Minibinder variants against holo-[acyl-carrier-protein] synthase

Target, the synthase from Onion yellows phytoplasma: MENIGIDLVEIKKIKKIGKDILAARILSSEEHQIYQIIQNPQSQLTFLAGRWASKEALFKAFQTPQKIDPTCQNYCNWSILNDKKGAPYVKNNTCTTFFNPILISITHTDNYALALVIVKKLPQSTS

Starting binder, 84 residues: NDLDAEEKRIAEILADMIAKVVSKVEGYTELLSVKLKMEEKDGDEYLYITLKMKNDDGDKITAYVEVNLDDGDAEIEIEEDDDN

Here is the predicted structure of the unmutated complex.
């Protein structure tokens, strides 16, 4: 069974915190470049909500709270980016340690962003 | 709070639906991708899940799952991917 993390983020909670305050706290350098290009304020909120929910779900999926490397818990060291087809994928900018493959999906309604992260268990022959 | 409870409920639904898909399509145990979509329809919240999976031979399927989050009813449709 793979490790699964999920998180919901209220979009209105981001309005209460402040978009740029939250962006400074959670976004990687790569994500900031994307954020700064977004012109529509509502789209900025959606982007932030999705990235916040994704990073929370990611940390839940690792399921080792006492042994989490502090650099792995830094939101800014993780990038959630989109491939050519628009699908999200996960990148860590500082970690040289091998990670199992990570699947991620992000969706939102008018009120919430929902992220699902699955940390895959490598196929392994057990003798 | 209410949001934490909703997160837990959705996580349990996702785990159950993935397990049900795996059980319906014996041998398709490698998960290639997952896609989620939440929608409100007629006052109910719906969760749509699209799973792409493969077997040891490299054959692929797509599972489409629709869950009504208000009553827990779920429907599953399995489609074999014929160009891979």
């Amino acid at each position: 069974m793979e490790n699964i993390g999920i998180d919901l983020v209220e979009i209105k909670k981001i309005k209460k915190i402040g978009k740029d305050i939250l962006a400074a706290r959670i976004l990687s350098s790569e994500e900031h470049q994307i954020y700064q290009i977004i012109q529509n304020p509502q789209s900025q909120l959606t982007f932030l909500a999705g990235r916040w929910a994704s990073k929370e779900a990611l940390f839940k999926a690792f399921q080792t709270p006492q042994k989490i490397d502090p650099t792995c818990q830094n939101y800014c060291n993780w990038s959630i980016l989109n491939d050519k087809k628009g699908a999200p994928y996960v990148k860590n900018n500082t970690c040289t340690t091998f990670f199992n493959p990570i699947l991620i999906s992000i969706t939102h309604t008018d009120n919430y962003a929902l992220a699902l992260v699955i940390v895959k268990k490598l196929p392994q022959s057990t003798s | 709070n209410d949001l934490d409870a909703e997160e837990k409920r959705i996580a349990e639904i996702l785990a159950d639906m993935i397990a049900k898909v795996v059980s319906k399509v014996e041998g398709y145990t490698e998960l290639l991708s997952v896609k989620l979509k939440m929608e409100e329809k007629d006052g109910d919240e719906y969760l749509y899940i699209t799973l792409k999976m493969k077997n040891d031979d490299g054959d692929k399927i797509t599972a489409y799952v629709e869950v009504n989050l208000d009553d827990g009813d779920a429907e599953i449709e399995i489609e074999e991917d014929d160009d891979n």

The site lay mainly on target strands spanning I4 to E10 and L103 to I118, with nonpolar residues such as I6, L114 and L116 bordered by K12, K13, K16 and K120. All structures and binding effects were computed, not measured, and may be mistaken. Each step ranked a variant against the parent, the best design up to that point.

Step 1 made I10V in the binder's first helix. The starting design had no reliable placement on the target, so the contacts of I10 were unknown. The predicted effect on binding was favorable, and the variant became the parent. V10 only grazed target I6 and L114, too little to explain the gain.

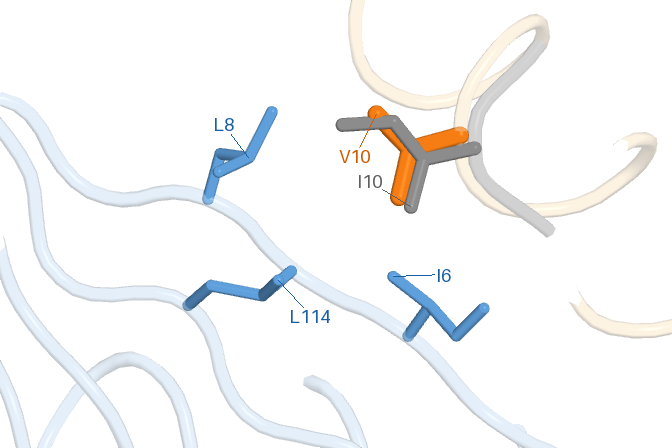
I10V with target I6, L8 and L114, the old side chain in gray, the new one in orange and target residues in blue. Throughout, dashed lines are the polar contacts of just the one model drawn; the description keeps to bonds found in a majority of the models.

Step 2 made E7M in the same helix. E7 had lain against target L8 and the like-charged D7, hydrogen bonding to the L8 backbone and forming a salt bridge with K60. The replacement disfavored binding in the model and was dropped. The binder's placement became uncertain, perhaps because methionine could replace neither polar interaction.

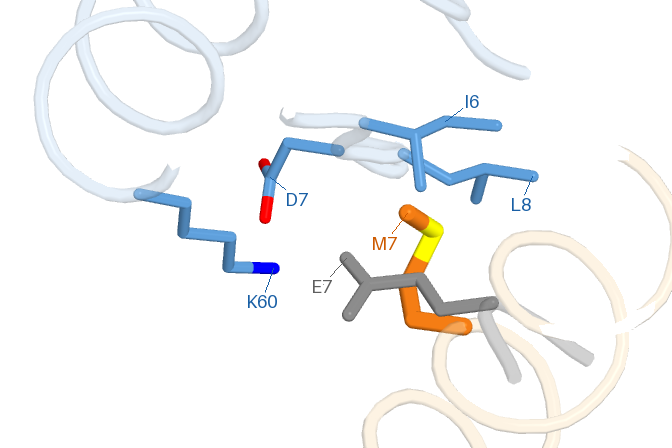
E7M with target I6, D7, L8 and K60.

Step 3 paired E30D and L36S in the binder's first strand. E30 had formed a salt bridge with target K120, while L36 had a backbone hydrogen bond to S105 and rested on S105, L114 and L116. Checked in silico, the pair looked like a large downgrade. No dependable complex emerged. Serine probably left nonpolar surface uncovered, but neither replacement was tested alone.

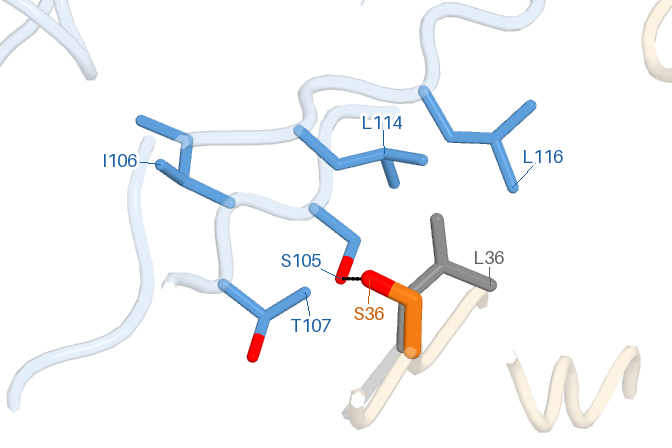
L36S with target S105, I106, T107, L114 and L116.

Step 4 tried S33F, where the strand serine had only brushed target L103. The computed effect on binding was unfavorable. The variant could not be placed reliably, and so light an original contact offered no clear explanation.

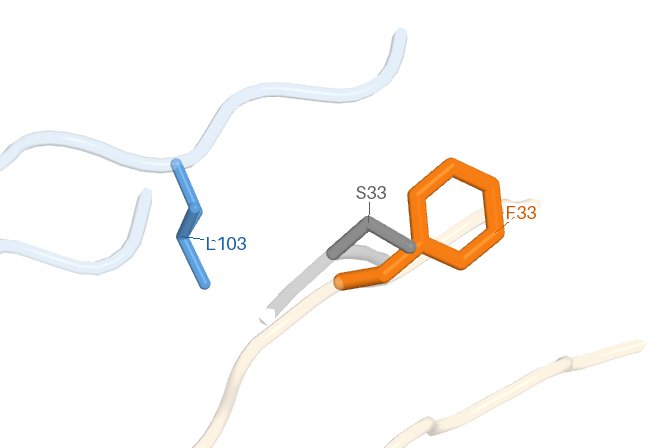
S33F beside target L103.

Step 5 tried E7Q at the glutamate that touched target D7, L8 and K60. This was predicted to disfavor binding strongly, and it left no settled arrangement. Glutamine keeps roughly the shape of glutamate without its charge, which suggested that the charge mattered.

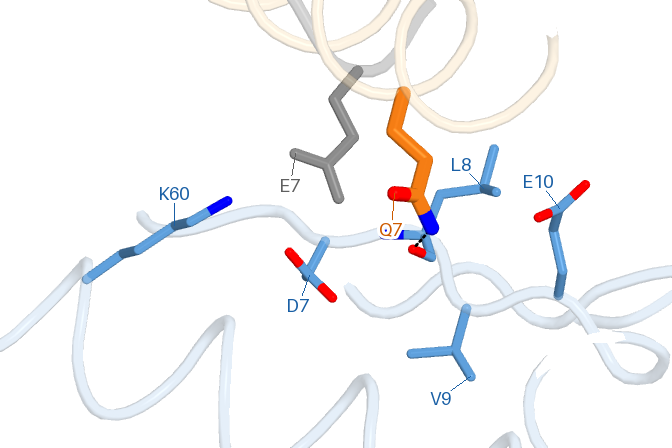
E7Q with target D7, L8, V9, E10 and K60.

Step 6 made E7K, reversing the charge that sat near target D7 and paired with K60. In silico it looked like a downgrade, with no well-defined complex. Any attraction to D7 apparently failed to make up for losing the carboxylate.

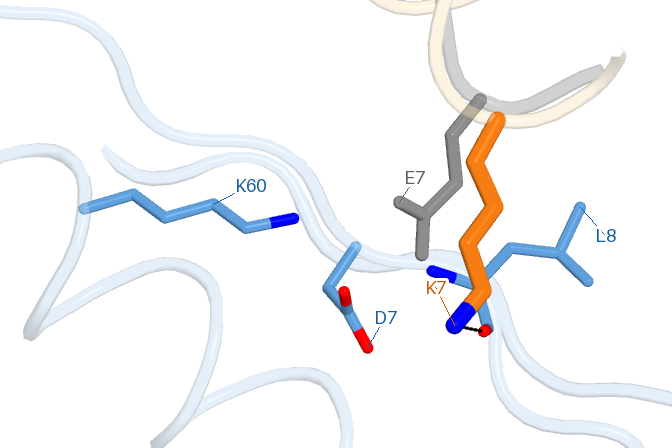
E7K with target D7, L8 and K60.

Step 7 made L31F in the first strand, where leucine had touched target I118 and made a backbone hydrogen bond to K120. The predicted effect was strongly favorable, and F31 was carried forward. It kept both contacts. Elsewhere, binder M38 reached target T107, while binder L3 lost its contact with target L8 and E7 its hydrogen bond there. The larger ring may have covered the nonpolar surface better, though the contacts did not explain the size of the gain.

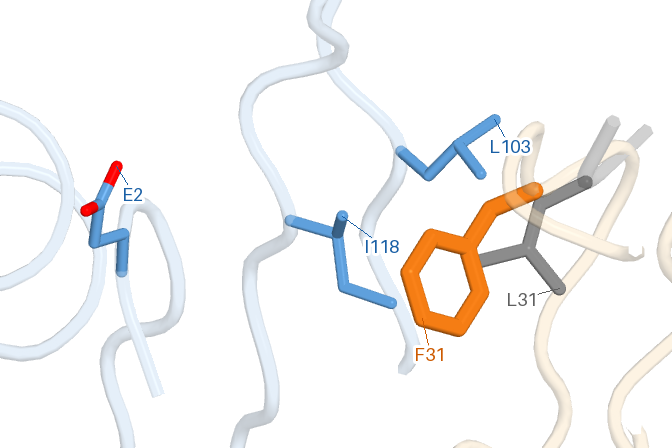
L31F with target E2, L103 and I118.

Step 8 tried E30V at the glutamate paired with target K120. The replacement strongly disfavored modelled binding, and the binder had no trustworthy position. Valine could not form the salt bridge, but this did not establish the lost charge as the cause.

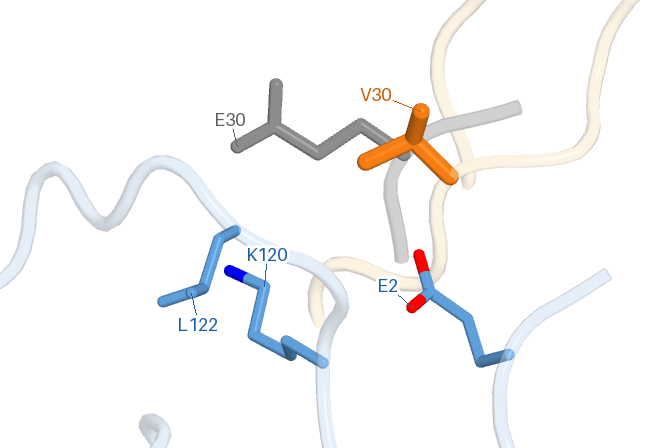
E30V with target E2, K120 and L122.

Step 9 made A15E in the first helix, where alanine had just reached target I6. The computed result looked like a wash, and the parent stayed. E15 lay more fully against I6, but a charged side chain probably had little to gain from a nonpolar neighbor.

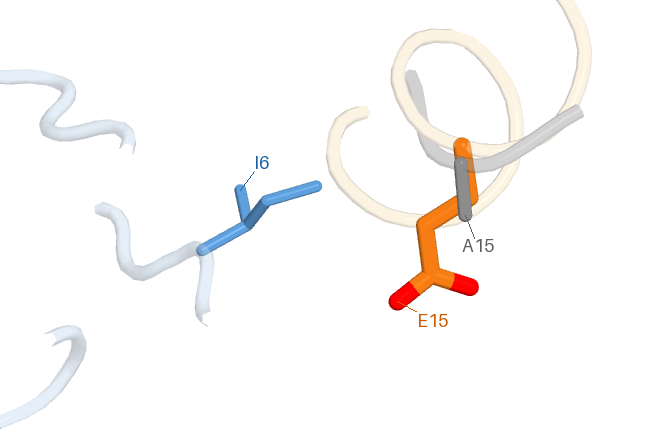
A15E beside target I6.

Step 10 made K41E at a strand position with no lasting target contact. The predicted effect was about null, and K41 was retained. Glutamate also found no steady partner, which likely explained the indifference to charge.

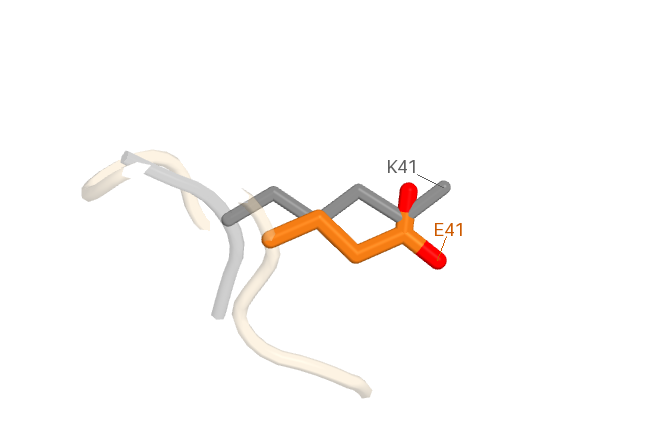
K41E, with no target residue near enough to be drawn.

Step 11 combined I18R in the helix with V34I in the strand. I18 had touched target M1, I4 and L116, and V34 had touched L103, L116 and I118. Together they favored predicted binding, and both entered the parent. R18 only skimmed I4, whereas I34 added I104 and S105 to valine's contacts. Binder L3 gained target K12, binder E7 moved from target L8 to E10, and binder A11 left target I6. Fuller packing by I34 was a plausible reason, but neither replacement could be credited separately.

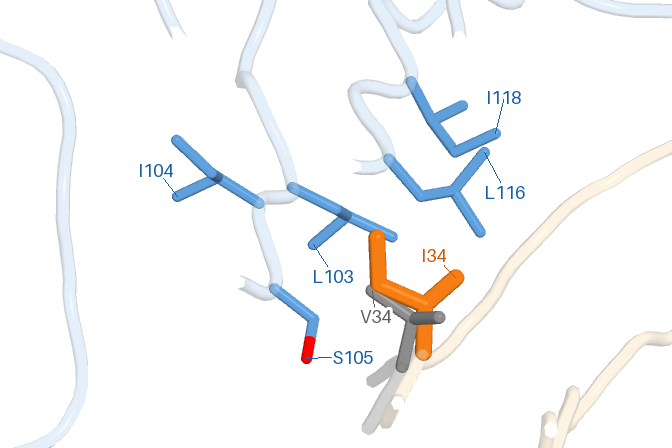
V34I with target L103, I104, S105, L116 and I118.

Step 12 combined L14I and I34L. Helix residue L14 had rested on target I6 and L114, and I34 on L103, I104, S105, L116 and I118. Checked computationally, the pair looked like a large downgrade. I14 lost L114, L34 lost L103 and I118, and binder L3 left target K12. Both replacements preserved size, so branching probably mattered at one or both positions.

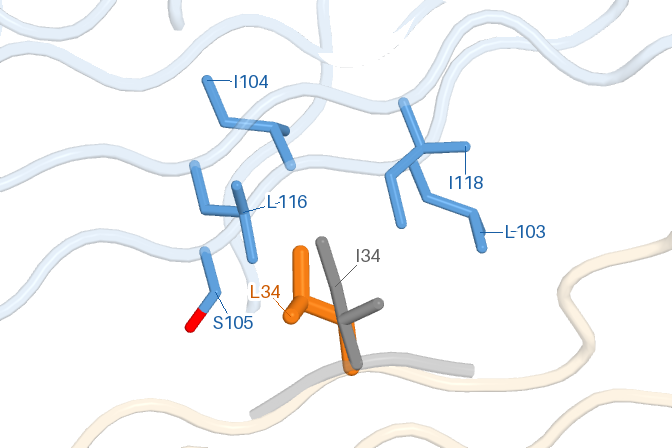
I34L with target L103, I104, S105, L116 and I118.

Step 13 paired E7W with R18V. By then E7 lay against the like-charged target E10, hydrogen bonded to its backbone and formed a salt bridge with K13, while R18 grazed I4. The modelled effect was strongly unfavorable, and no credible complex resulted. This fitted the earlier losses at binder position 7, although R18V may have contributed.

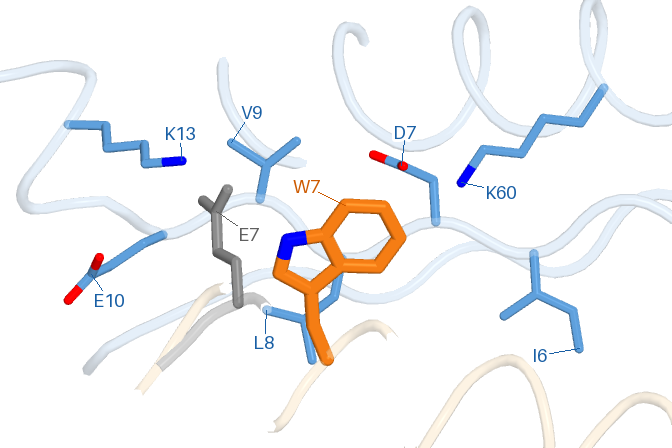
E7W with target I6, D7, L8, V9, E10, K13 and K60.

Step 14 tried the reversal F31L. In this parent, F31 covered target M1, I4 and I118 and kept its backbone hydrogen bond to K120. Leucine was predicted to disfavor binding strongly. The binder's placement became unclear, plausibly because the smaller side chain could not span that patch.

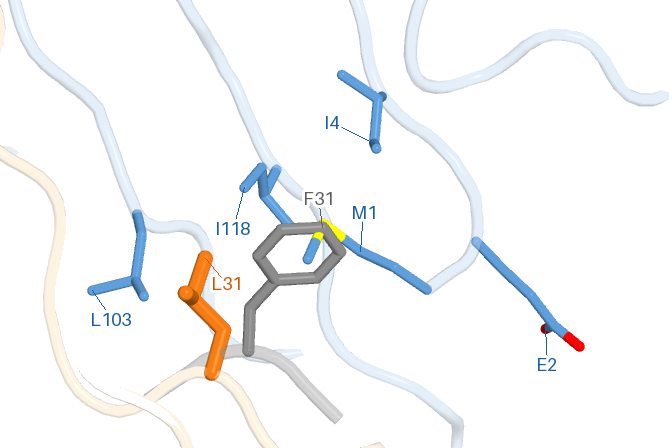
F31L with target M1, E2, I4, L103 and I118.

Step 15 combined N1E and L36F. Terminal N1 had no persistent target contact, whereas L36 touched target S105, T107, L114, A115 and L116 and made a backbone hydrogen bond to S105. In silico this looked like a large downgrade, without a reliable bound structure. The ring may have crowded a site that fitted leucine, though its effect was not isolated.

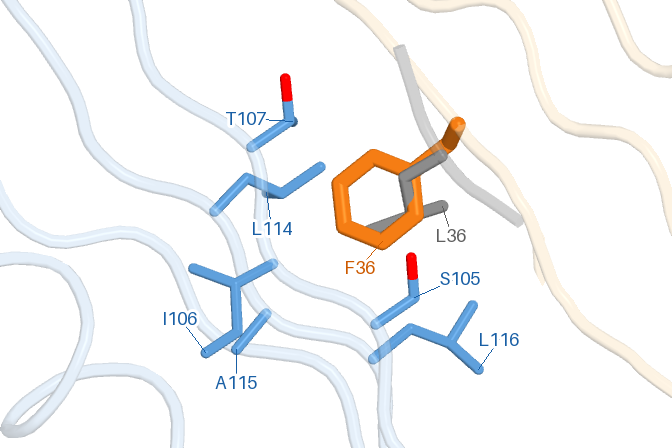
L36F with target S105, I106, T107, L114, A115 and L116.

Step 16 made V10I, restoring the starting residue where valine now touched target L8. The predicted effect was favorable, and the variant became the parent. I10 reached both L8 and Y112 of the target, and binder E6 also gained Y112. Since valine had been preferred in step 1, the extra carbon seemed useful only in the interface produced by the intervening replacements.

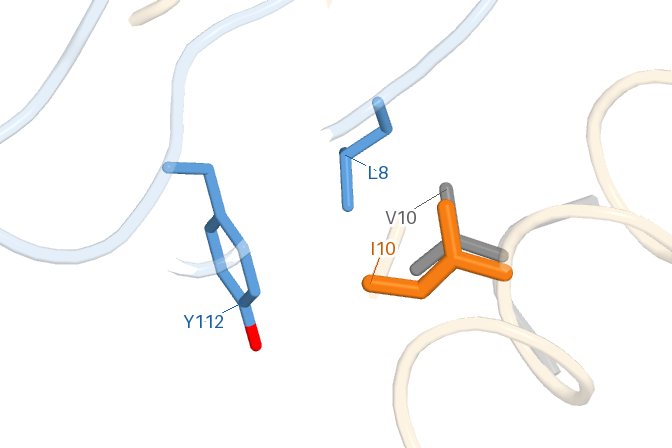
V10I with target L8 and Y112.

Step 17 repeated F31L on the new parent, where F31 touched target M1, E2, I4 and I118 and made backbone hydrogen bonds to E2 and K120. It again strongly disfavored computed binding. L31 kept I118 and K120 and added L103, but lost M1, E2 and I4. Binder E6, E30 and M38 also lost contacts with target Y112, K120 and H108, respectively. The ring therefore appeared to hold the target's N-terminal segment and steady the wider interface.

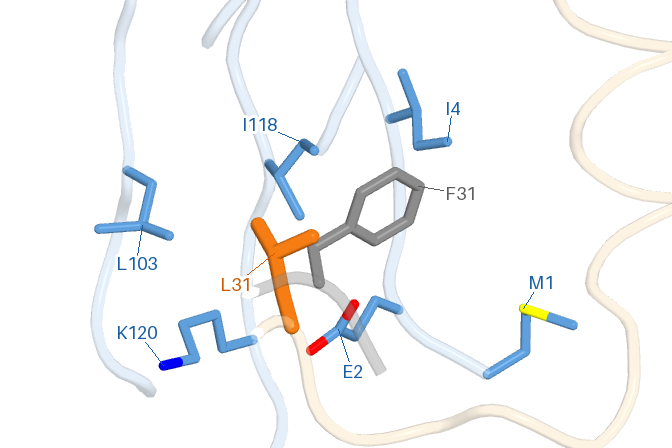
F31L with target M1, E2, I4, L103, I118 and K120.

Step 18 tried E30L at the salt bridge partner of target K120. In the model it looked like a wash, so E30 stayed. L30 gave up the bridge and leaned on target E2. The charge thus seemed dispensable here, and the earlier loss with valine may have reflected its shape or the different parent.

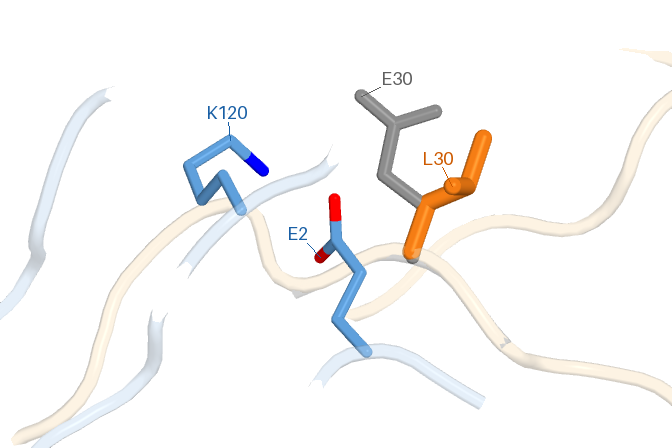
E30L with target E2 and K120.

The best design came from step 16 and differed from the start by I18R, L31F and V34I. It ranked far above the start in predicted binding, with a confidently modelled interface.

Final binder: NDLDAEEKRIAEILADMRAKVVSKVEGYTEFLSIKLKMEEKDGDEYLYITLKMKNDDGDKITAYVEVNLDDGDAEIEIEEDDDN

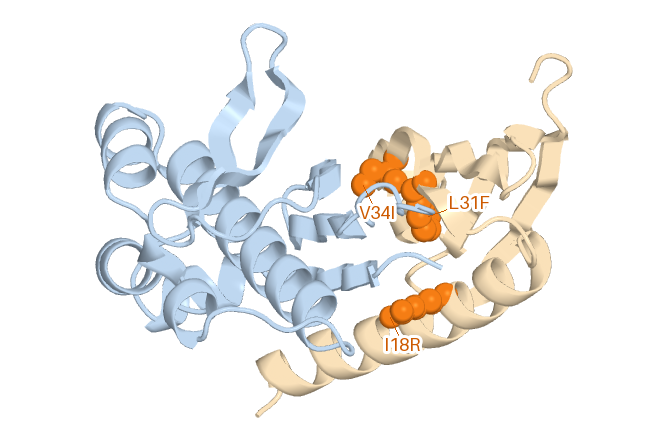
The final complex, with the target in pale blue, the binder in pale orange and side chains that differ from the start as orange spheres.

The predictions favored a binder strand held by backbone hydrogen bonds to target E2, S105, T107 and K120 and lined with well-fitted nonpolar side chains. The clearest preference was for aromatic F31 over target M1, I4 and I118. Binder I34 and L36 covered the surface around target L116, although both were varied only in paired replacements, and the unvaried M38 extended the interface around target T107.

On the binder helix, the predictions favored glutamate at position 7, near a target lysine and backbone, and L14 against target I6 and L114. Position 10 suited a branched nonpolar residue, with isoleucine preferred in the final setting. The replacements at binder positions 15 and 41 made little difference, and position 30 accepted leucine. The changes to avoid, by these predictions, were removing the carboxylate at 7, shrinking F31 to leucine, and putting valine at 30 or phenylalanine at 33, along with, less certainly, altering the final shapes at 14, 34 and 36.